Researcher: The target is a bacterial integrase SAM-like N-terminal domain-containing protein.

Target sequence: MNNLTDREINEAKKRTKYIYPDNISHEHNDCIKIAYEWLDAQKKNKSQTTKRFMLKHYIQEWSGKYISTSDVEVAATLHPEINGQYPFYNISSRLTEPSVSRLENIGEPEHSNTNRNKHKSEIYKLHE

Starting minibinder: SLILNALEDDDPDSPANKKLDKMLARMQKEGGPAAKMAARIIKMMEVYYELKYFGPEAAKKALQ

The predicted pose of the binder on its target:
């Protein structure tokens, strides 16, 4: 497990190239950590995919938390192996279901269960 | 239209969604006005998915 610090996250917010530069909205640094763990579980390709993943949607369904697009973008910026721009990153289309153990050391950024926890194993070809 | 057909189909691997994906990726790579239009389409699709699956309050949050 990586231990992203608030300092590293806040610095990354400043260098992120946002797809919606006039509508940057962050929920919480812990939401960025959640997105980072989902992204880290994925296999990385040499080139960007042309497949538009509903990235925030998949992360929200896995974690049960609301995650903004801006939070996902910062997480991708923090990841040393990820290149591209939302939603077309260099992650494998053969999605890996992250272990829920990745969430054990992340706080509860919003305590609301948003009913977004609709985990559908069928979107994942691989499982941690 | 292509966008409407893609929105009506929940299968991300459908012909409509694959065609839309290629168009959006090309527009984003092109940059400038094309990339701005791609961003608007992607935002609309994200908001639509929140509305469809989680209701109007979720959609309002996604608009932000």
């Amino acid at each position: 497990m990586n231990n992203l610090t608030d300092r590293e996250i806040n610095e990354a917010k400043k260098r992120t190239k946002y797809i919606y530069p006039d509508n940057i909205s962050h929920e919480h640094n812990d939401c960025i950590k959640i997105a980072y763990e989902w992204l880290d579980a994925q296999k990385k390709n040499k080139s960007q995919t042309t497949k538009r993943f509903m990235l925030k949607h998949y992360i929200q369904e896995w974690s049960g938390k609301y995650i903004s697009t801006s939070d996902v973008e910062v997480a991708a910026t923090l990841h040393p192996e990820i290149n591209g721009q939302y939603p077309f990153y260099n992650i494998s289309s053969r999605l890996t279901e992250p272990s829920v153990s990745r969430l054990e050391n992340i706080g509860e950024p919003e305590h609301s269960n948003t009913n977004r926890n609709k985990h559908k194993s069928e979107i994942y070809k691989l499982h941690e | 239209s292509l966008i409407l057909n893609a929105l009506e189909d929940d299968d991300p691997d459908s012909p409509a969604n694959k065609k839309l994906d290629k168009m959006l990726a090309r527009m984003q790579k092109e940059g400038g006005p094309a990339a701005k239009m791609a961003a608007r389409i992607i935002k609309m699709m994200e908001v639509y998915y929140e509305l469809k699956y989680f209701g109007p309050e979720a959609a309002k949050k996604a608009l932000q």

Modeller: All structures and binding effects here are computed estimates that experiments would have to confirm.

Researcher: The first candidate is I42F/E46R, in binder helix 3. I42 rests against target I19 and P87, while E46 hydrogen-bonds to target Y20, T69 and Y86 and lies against K56. What happens?

Modeller: It is predicted to bind much more weakly, with no reliable pose, so the starting design remains the current lead. Crowding, or a positive charge beside target K56, could be responsible, but the mutations can't be separated.

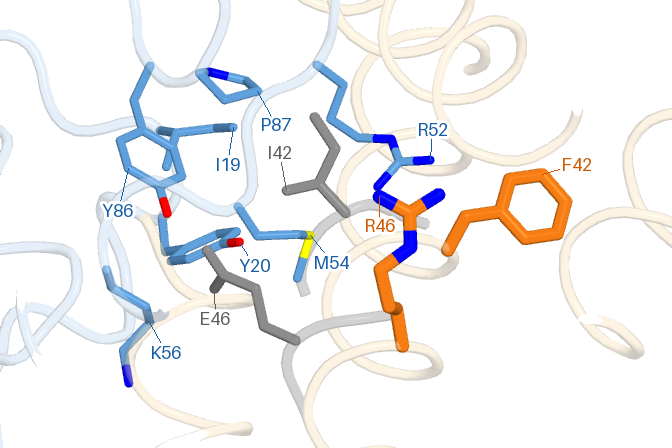
I42F/E46R laid onto the starting pose near target I19, Y20, K56 and P87, with old side chains gray, new ones orange and target residues blue. The close-ups each come from a single predicted structure, whose polar contacts are dashed; some don't hold up in repeat predictions, and the text doesn't count them.

Researcher: What about A39V? This helix 3 alanine touches target I19 and Y20.

Modeller: Predicted affinity is lower. Valine keeps the same neighbors, but binder Q28 loses contact with target Q85, so the added bulk may shift the fit.

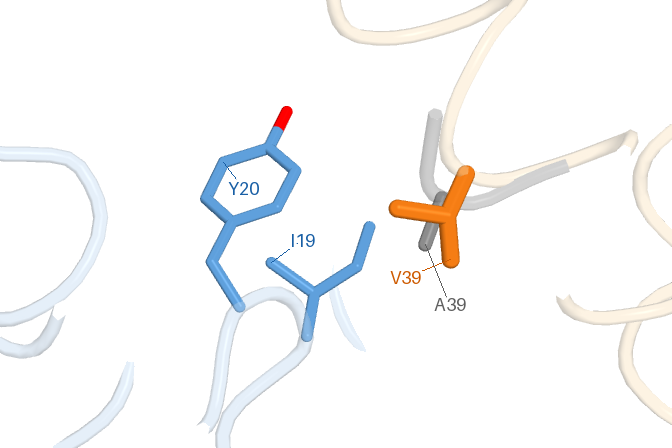
A39V beside target I19 and Y20.

Researcher: In helix 3, E50 forms salt bridges with target K56 and R116 and hydrogen-bonds to Q60. How does E50H fare?

Modeller: The calculation disfavors it. Histidine sits against target H57 without those polar links, and binder E46 loses hydrogen bonds too. This basic patch probably prefers a negative charge.

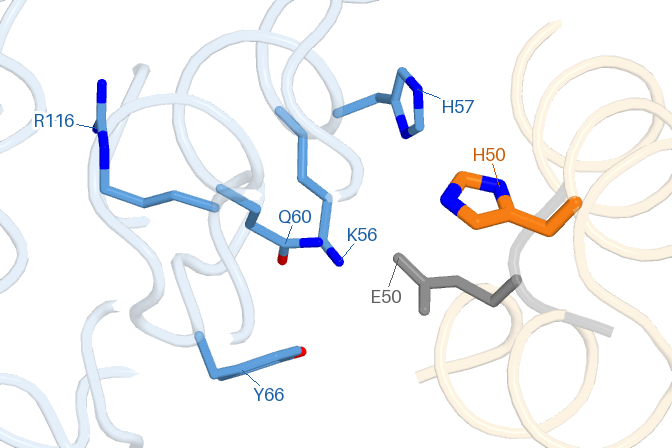
E50H with target K56, H57, Q60 and R116.

Researcher: And E46D, shortening the acid that reaches target Y20, T69 and Y86?

Modeller: Predicted binding is about unchanged, and the lead keeps glutamate. Aspartate hydrogen-bonds to target H57 instead, suggesting that an acid here can change partners at little cost.

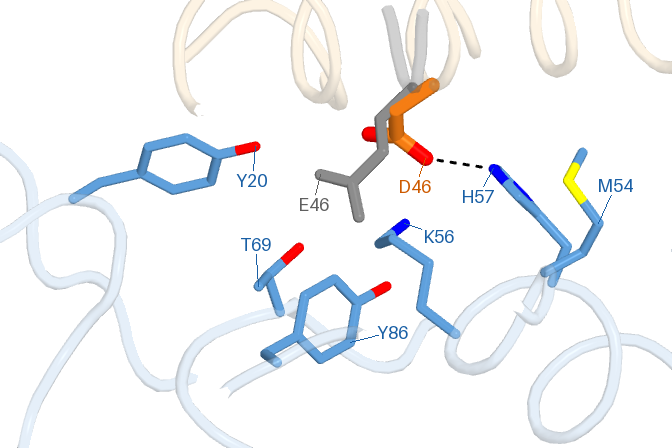
E46D among target Y20, H57, T69 and Y86.

Researcher: F54, in helix 3, leans on target H57 and R116. What does F54Q do?

Modeller: It makes little difference to predicted affinity, and F54 stays. Glutamine only grazes target T114 and N115, so the ring's contacts seem dispensable.

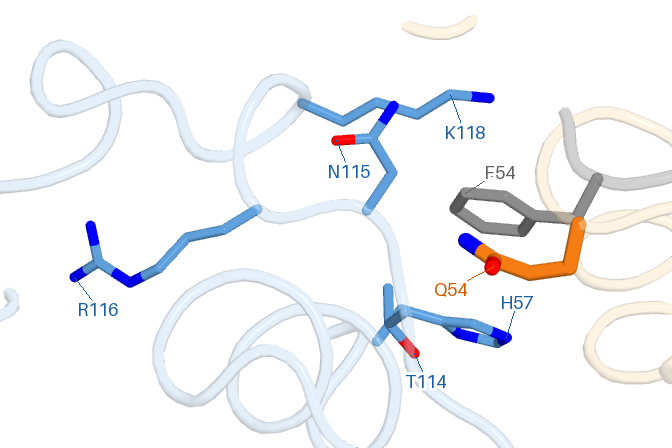
F54Q near target H57, T114, N115 and R116.

Researcher: E46Y puts a ring in place of the acid between target Y20, K56, T69 and Y86. What follows?

Modeller: Binding is predicted to be far worse, and no dependable pose emerges. Since aspartate is tolerated, the site likely needs something compact, negatively charged, or both.

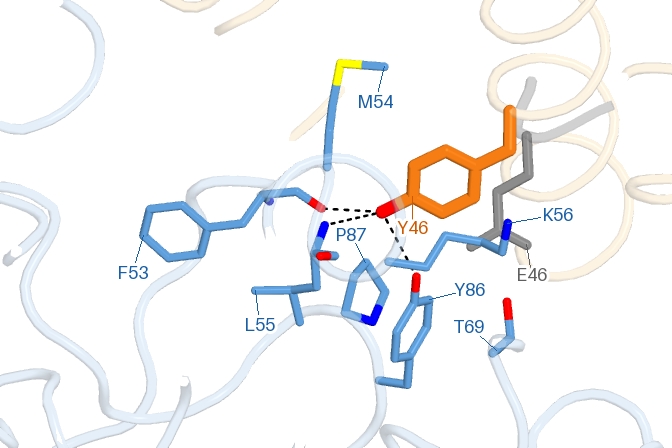
E46Y with target M54, K56, T69 and Y86.

Researcher: Next is D13E/Q28Y. Binder loop residue D13 pairs with target K51. Q28, in helix 2, touches target Q85 and hydrogen-bonds to the Y86 backbone.

Modeller: The pair is predicted to diminish binding sharply. Yet E13 keeps the salt bridge, and Y28 keeps the hydrogen bond while trading target Q85 for F88. These contacts don't explain so large a drop or show which mutation causes it.

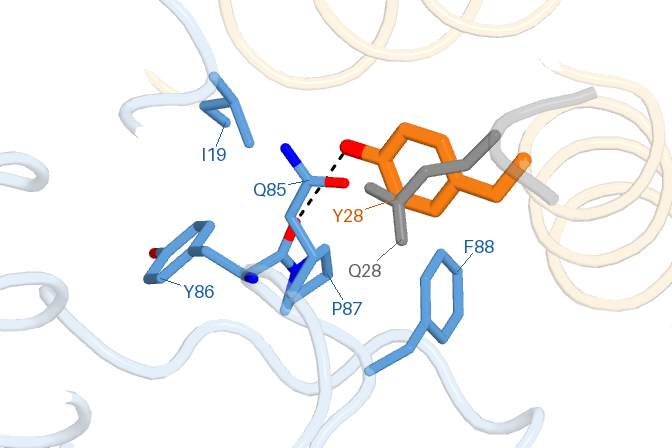
Q28Y beside target Q85, Y86 and F88.

Researcher: What if Q28A alone trims away the side chain that meets target Q85 and Y86?

Modeller: That is predicted to bind more weakly. Alanine touches only target F88, so glutamine's reach and polar tip probably help together.

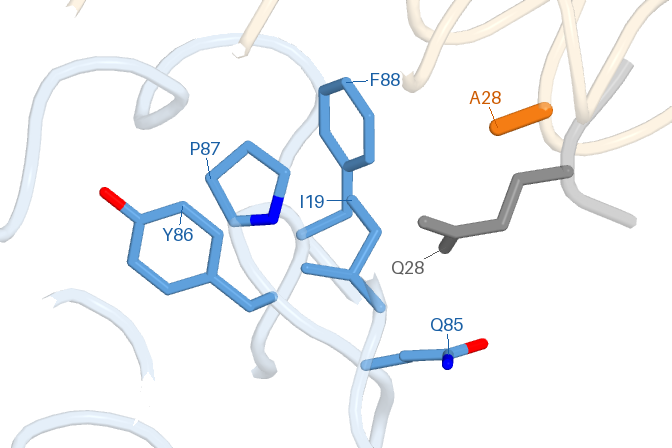
Q28A near target Q85, Y86 and F88.

Researcher: Now I42L/Y53L, both in helix 3. I42 contacts target I19 and P87, while Y53 just brushes target K118.

Modeller: The calculation favors this candidate, which becomes the current lead. L42 adds contact with target R52, while L53 settles against target H57 and hydrogen-bonds through its backbone to K118. Leucine may fit these surfaces more snugly, though neither mutation can be credited alone.

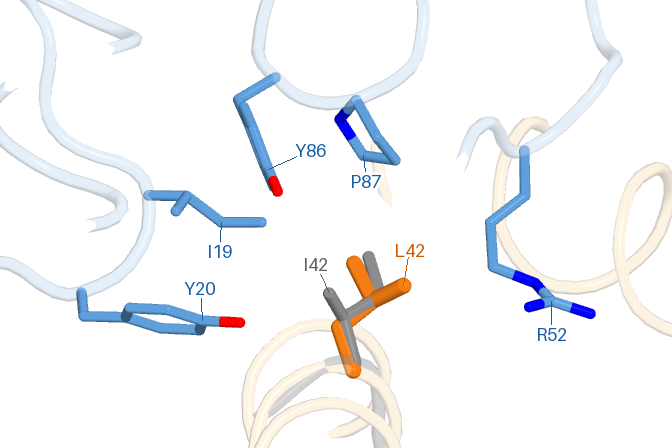
I42L with target I19, R52 and P87.

Researcher: Y49, on the same helix, lies against target M54. How does Y49L compare?

Modeller: It is predicted to bind more tightly and is carried forward. Leucine touches both target M54 and H57, so a smaller nonpolar side chain seems to nestle between them better than the ring.

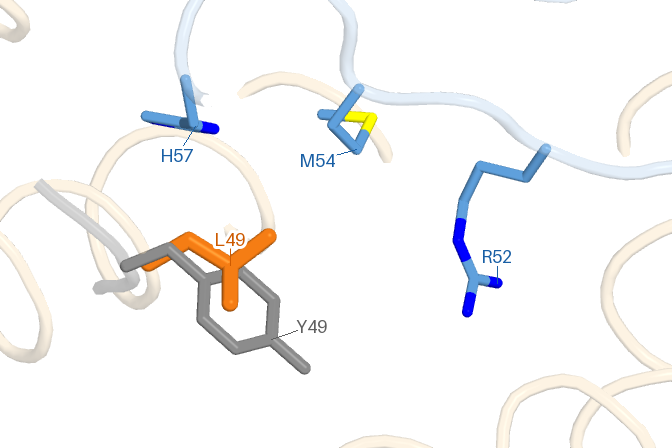
Y49L beside target M54 and H57.

Researcher: And L51K? This helix 3 leucine has no lasting contact with the target.

Modeller: Predicted affinity falls. Lysine makes no lasting contact either, but the backbone of binder A62 loses its hydrogen bond to target Y66. The effect may be indirect, through how the binder's helices sit together.

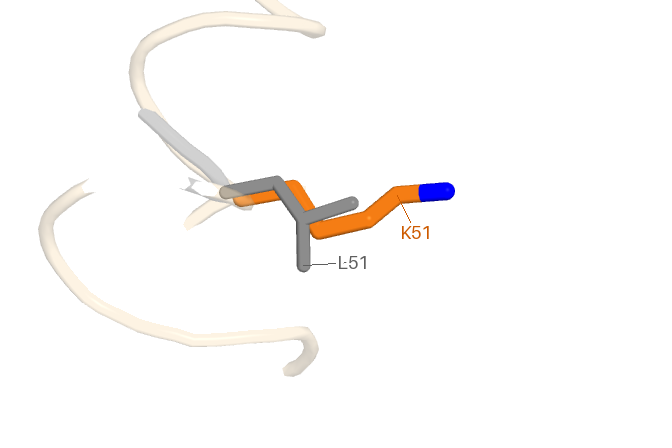
L51K, with no target residue close enough to be drawn.

Researcher: In the current lead, E50 pairs with target K56 and hydrogen-bonds to H57 and Q60. What about E50I?

Modeller: It is strongly disfavored by the calculation. Isoleucine finds no stable partner, and binder E46 loses its hold on target Y20. As with histidine, removing the acid appears to unsettle neighboring contacts.

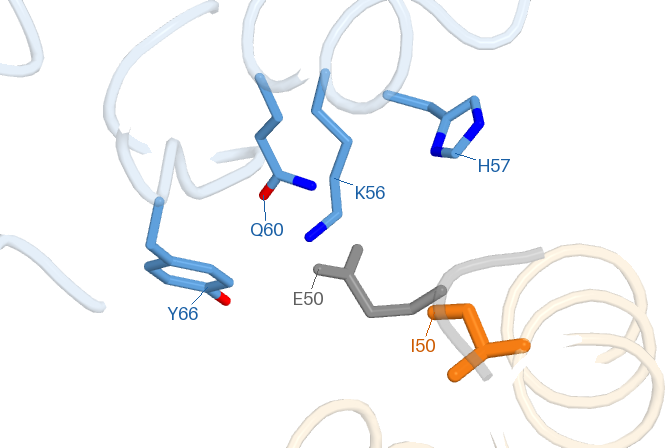
E50I with target K56, H57 and Q60.

Researcher: Q64 ends the binder chain and only skims target N23. What does Q64Y bring?

Modeller: Predicted affinity is much lower. Tyrosine rests on target S25, and the contacts offer no clear explanation.

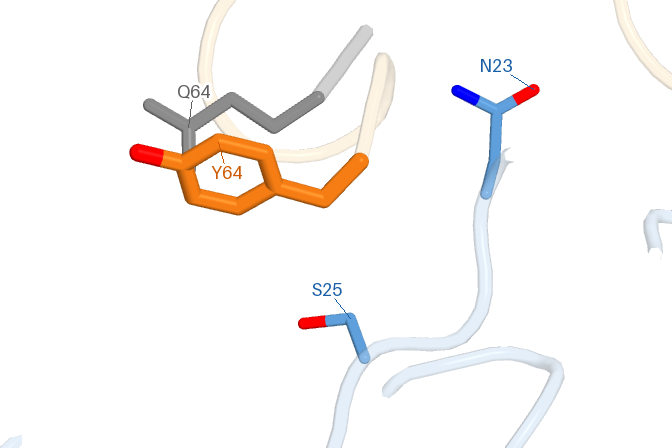
Q64Y near target N23 and S25.

Researcher: In helix 2, A25 faces target T50 and F88. What happens with A25L?

Modeller: It is predicted to boost binding and joins the lead. Leucine keeps the same partners and probably buries more surface against them, even though binder L42 slips away from target I19 and R52.

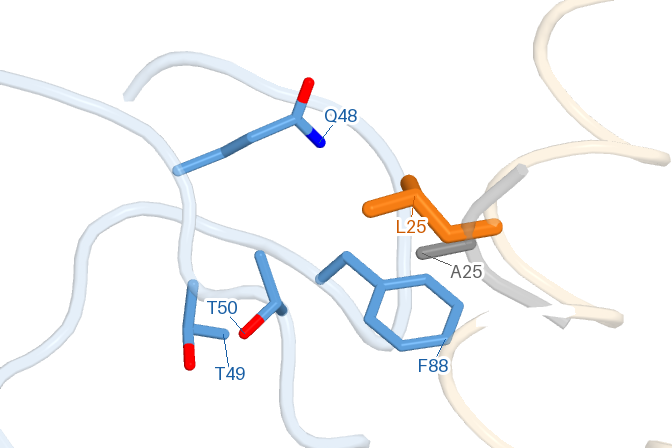
A25L beside target T50 and F88.

Researcher: Consider K29Y/L53Y. K29, in helix 2, hydrogen-bonds to target Q48, and L53 sits on target H57.

Modeller: Predicted binding stays roughly level, so neither is adopted. Both tyrosines lack persistent target contacts, suggesting that the lost interactions matter little, unless the mutations offset each other.

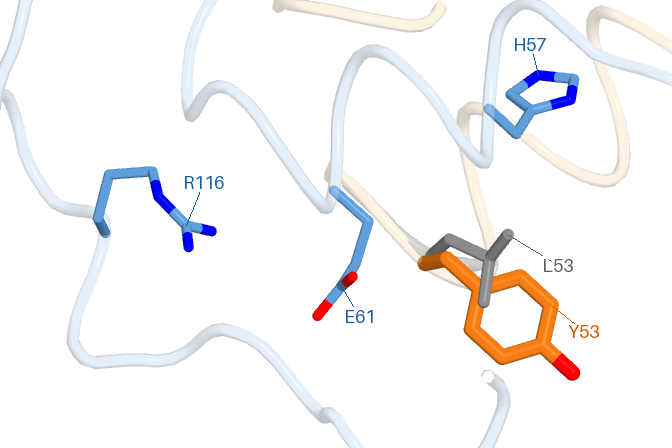
L53Y near target H57, E61 and R116.

Researcher: And E50L/Q64M? E50 engages target K56, H57, Q60 and Y66, while Q64 lightly touches target N23.

Modeller: This candidate is predicted to bind far more weakly. L50 retains only target H57, M64 gains a backbone hydrogen bond to target N23, and binder E46 loses target Y20 and K56. Losing the acid again is a plausible cause, but position 64 is also sensitive and may contribute.

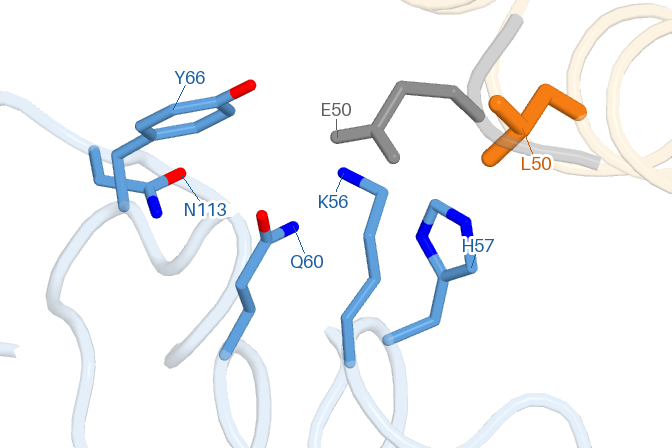
E50L with target K56, H57, Q60 and Y66.

Researcher: Which design is best overall?

Modeller: A25L/I42L/Y49L/Y53L, which is predicted to bind far better than the start, with a confidently modelled interface.

Final sequence: SLILNALEDDDPDSPANKKLDKMLLRMQKEGGPAAKMAARILKMMEVYLELKLFGPEAAKKALQ

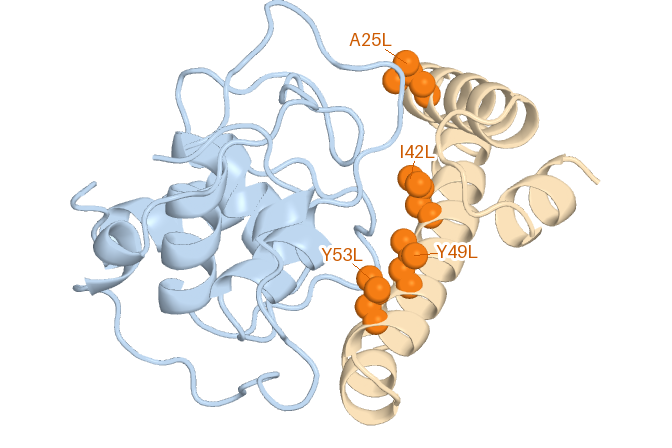
The final complex, with the target pale blue, the binder pale orange and side chains that differ from the start as orange spheres.

Researcher: So what does this target want from a binder?

Modeller: The predictions favor acids flanked by moderately sized nonpolar side chains. Binder position 50 prefers glutamate, facing target K56, H57 and Q60, while 46 accepts glutamate or aspartate. Leucine suits binder position 25, against target T50 and F88, and 49, against target M54 and H57. Leucines at 42 and 53 are supported only as a pair.

Binder Q28 is worth keeping for its link to the target Y86 backbone. Binder D13, D21 and K61 form modelled salt bridges with target K51, R52 and E27, respectively, though their individual value is untested.

The calculations argue against removing the acid at binder position 50, placing tyrosine at 46 or 64, enlarging A39 to valine, or putting lysine at 51, even though that position makes no steady contact with the target.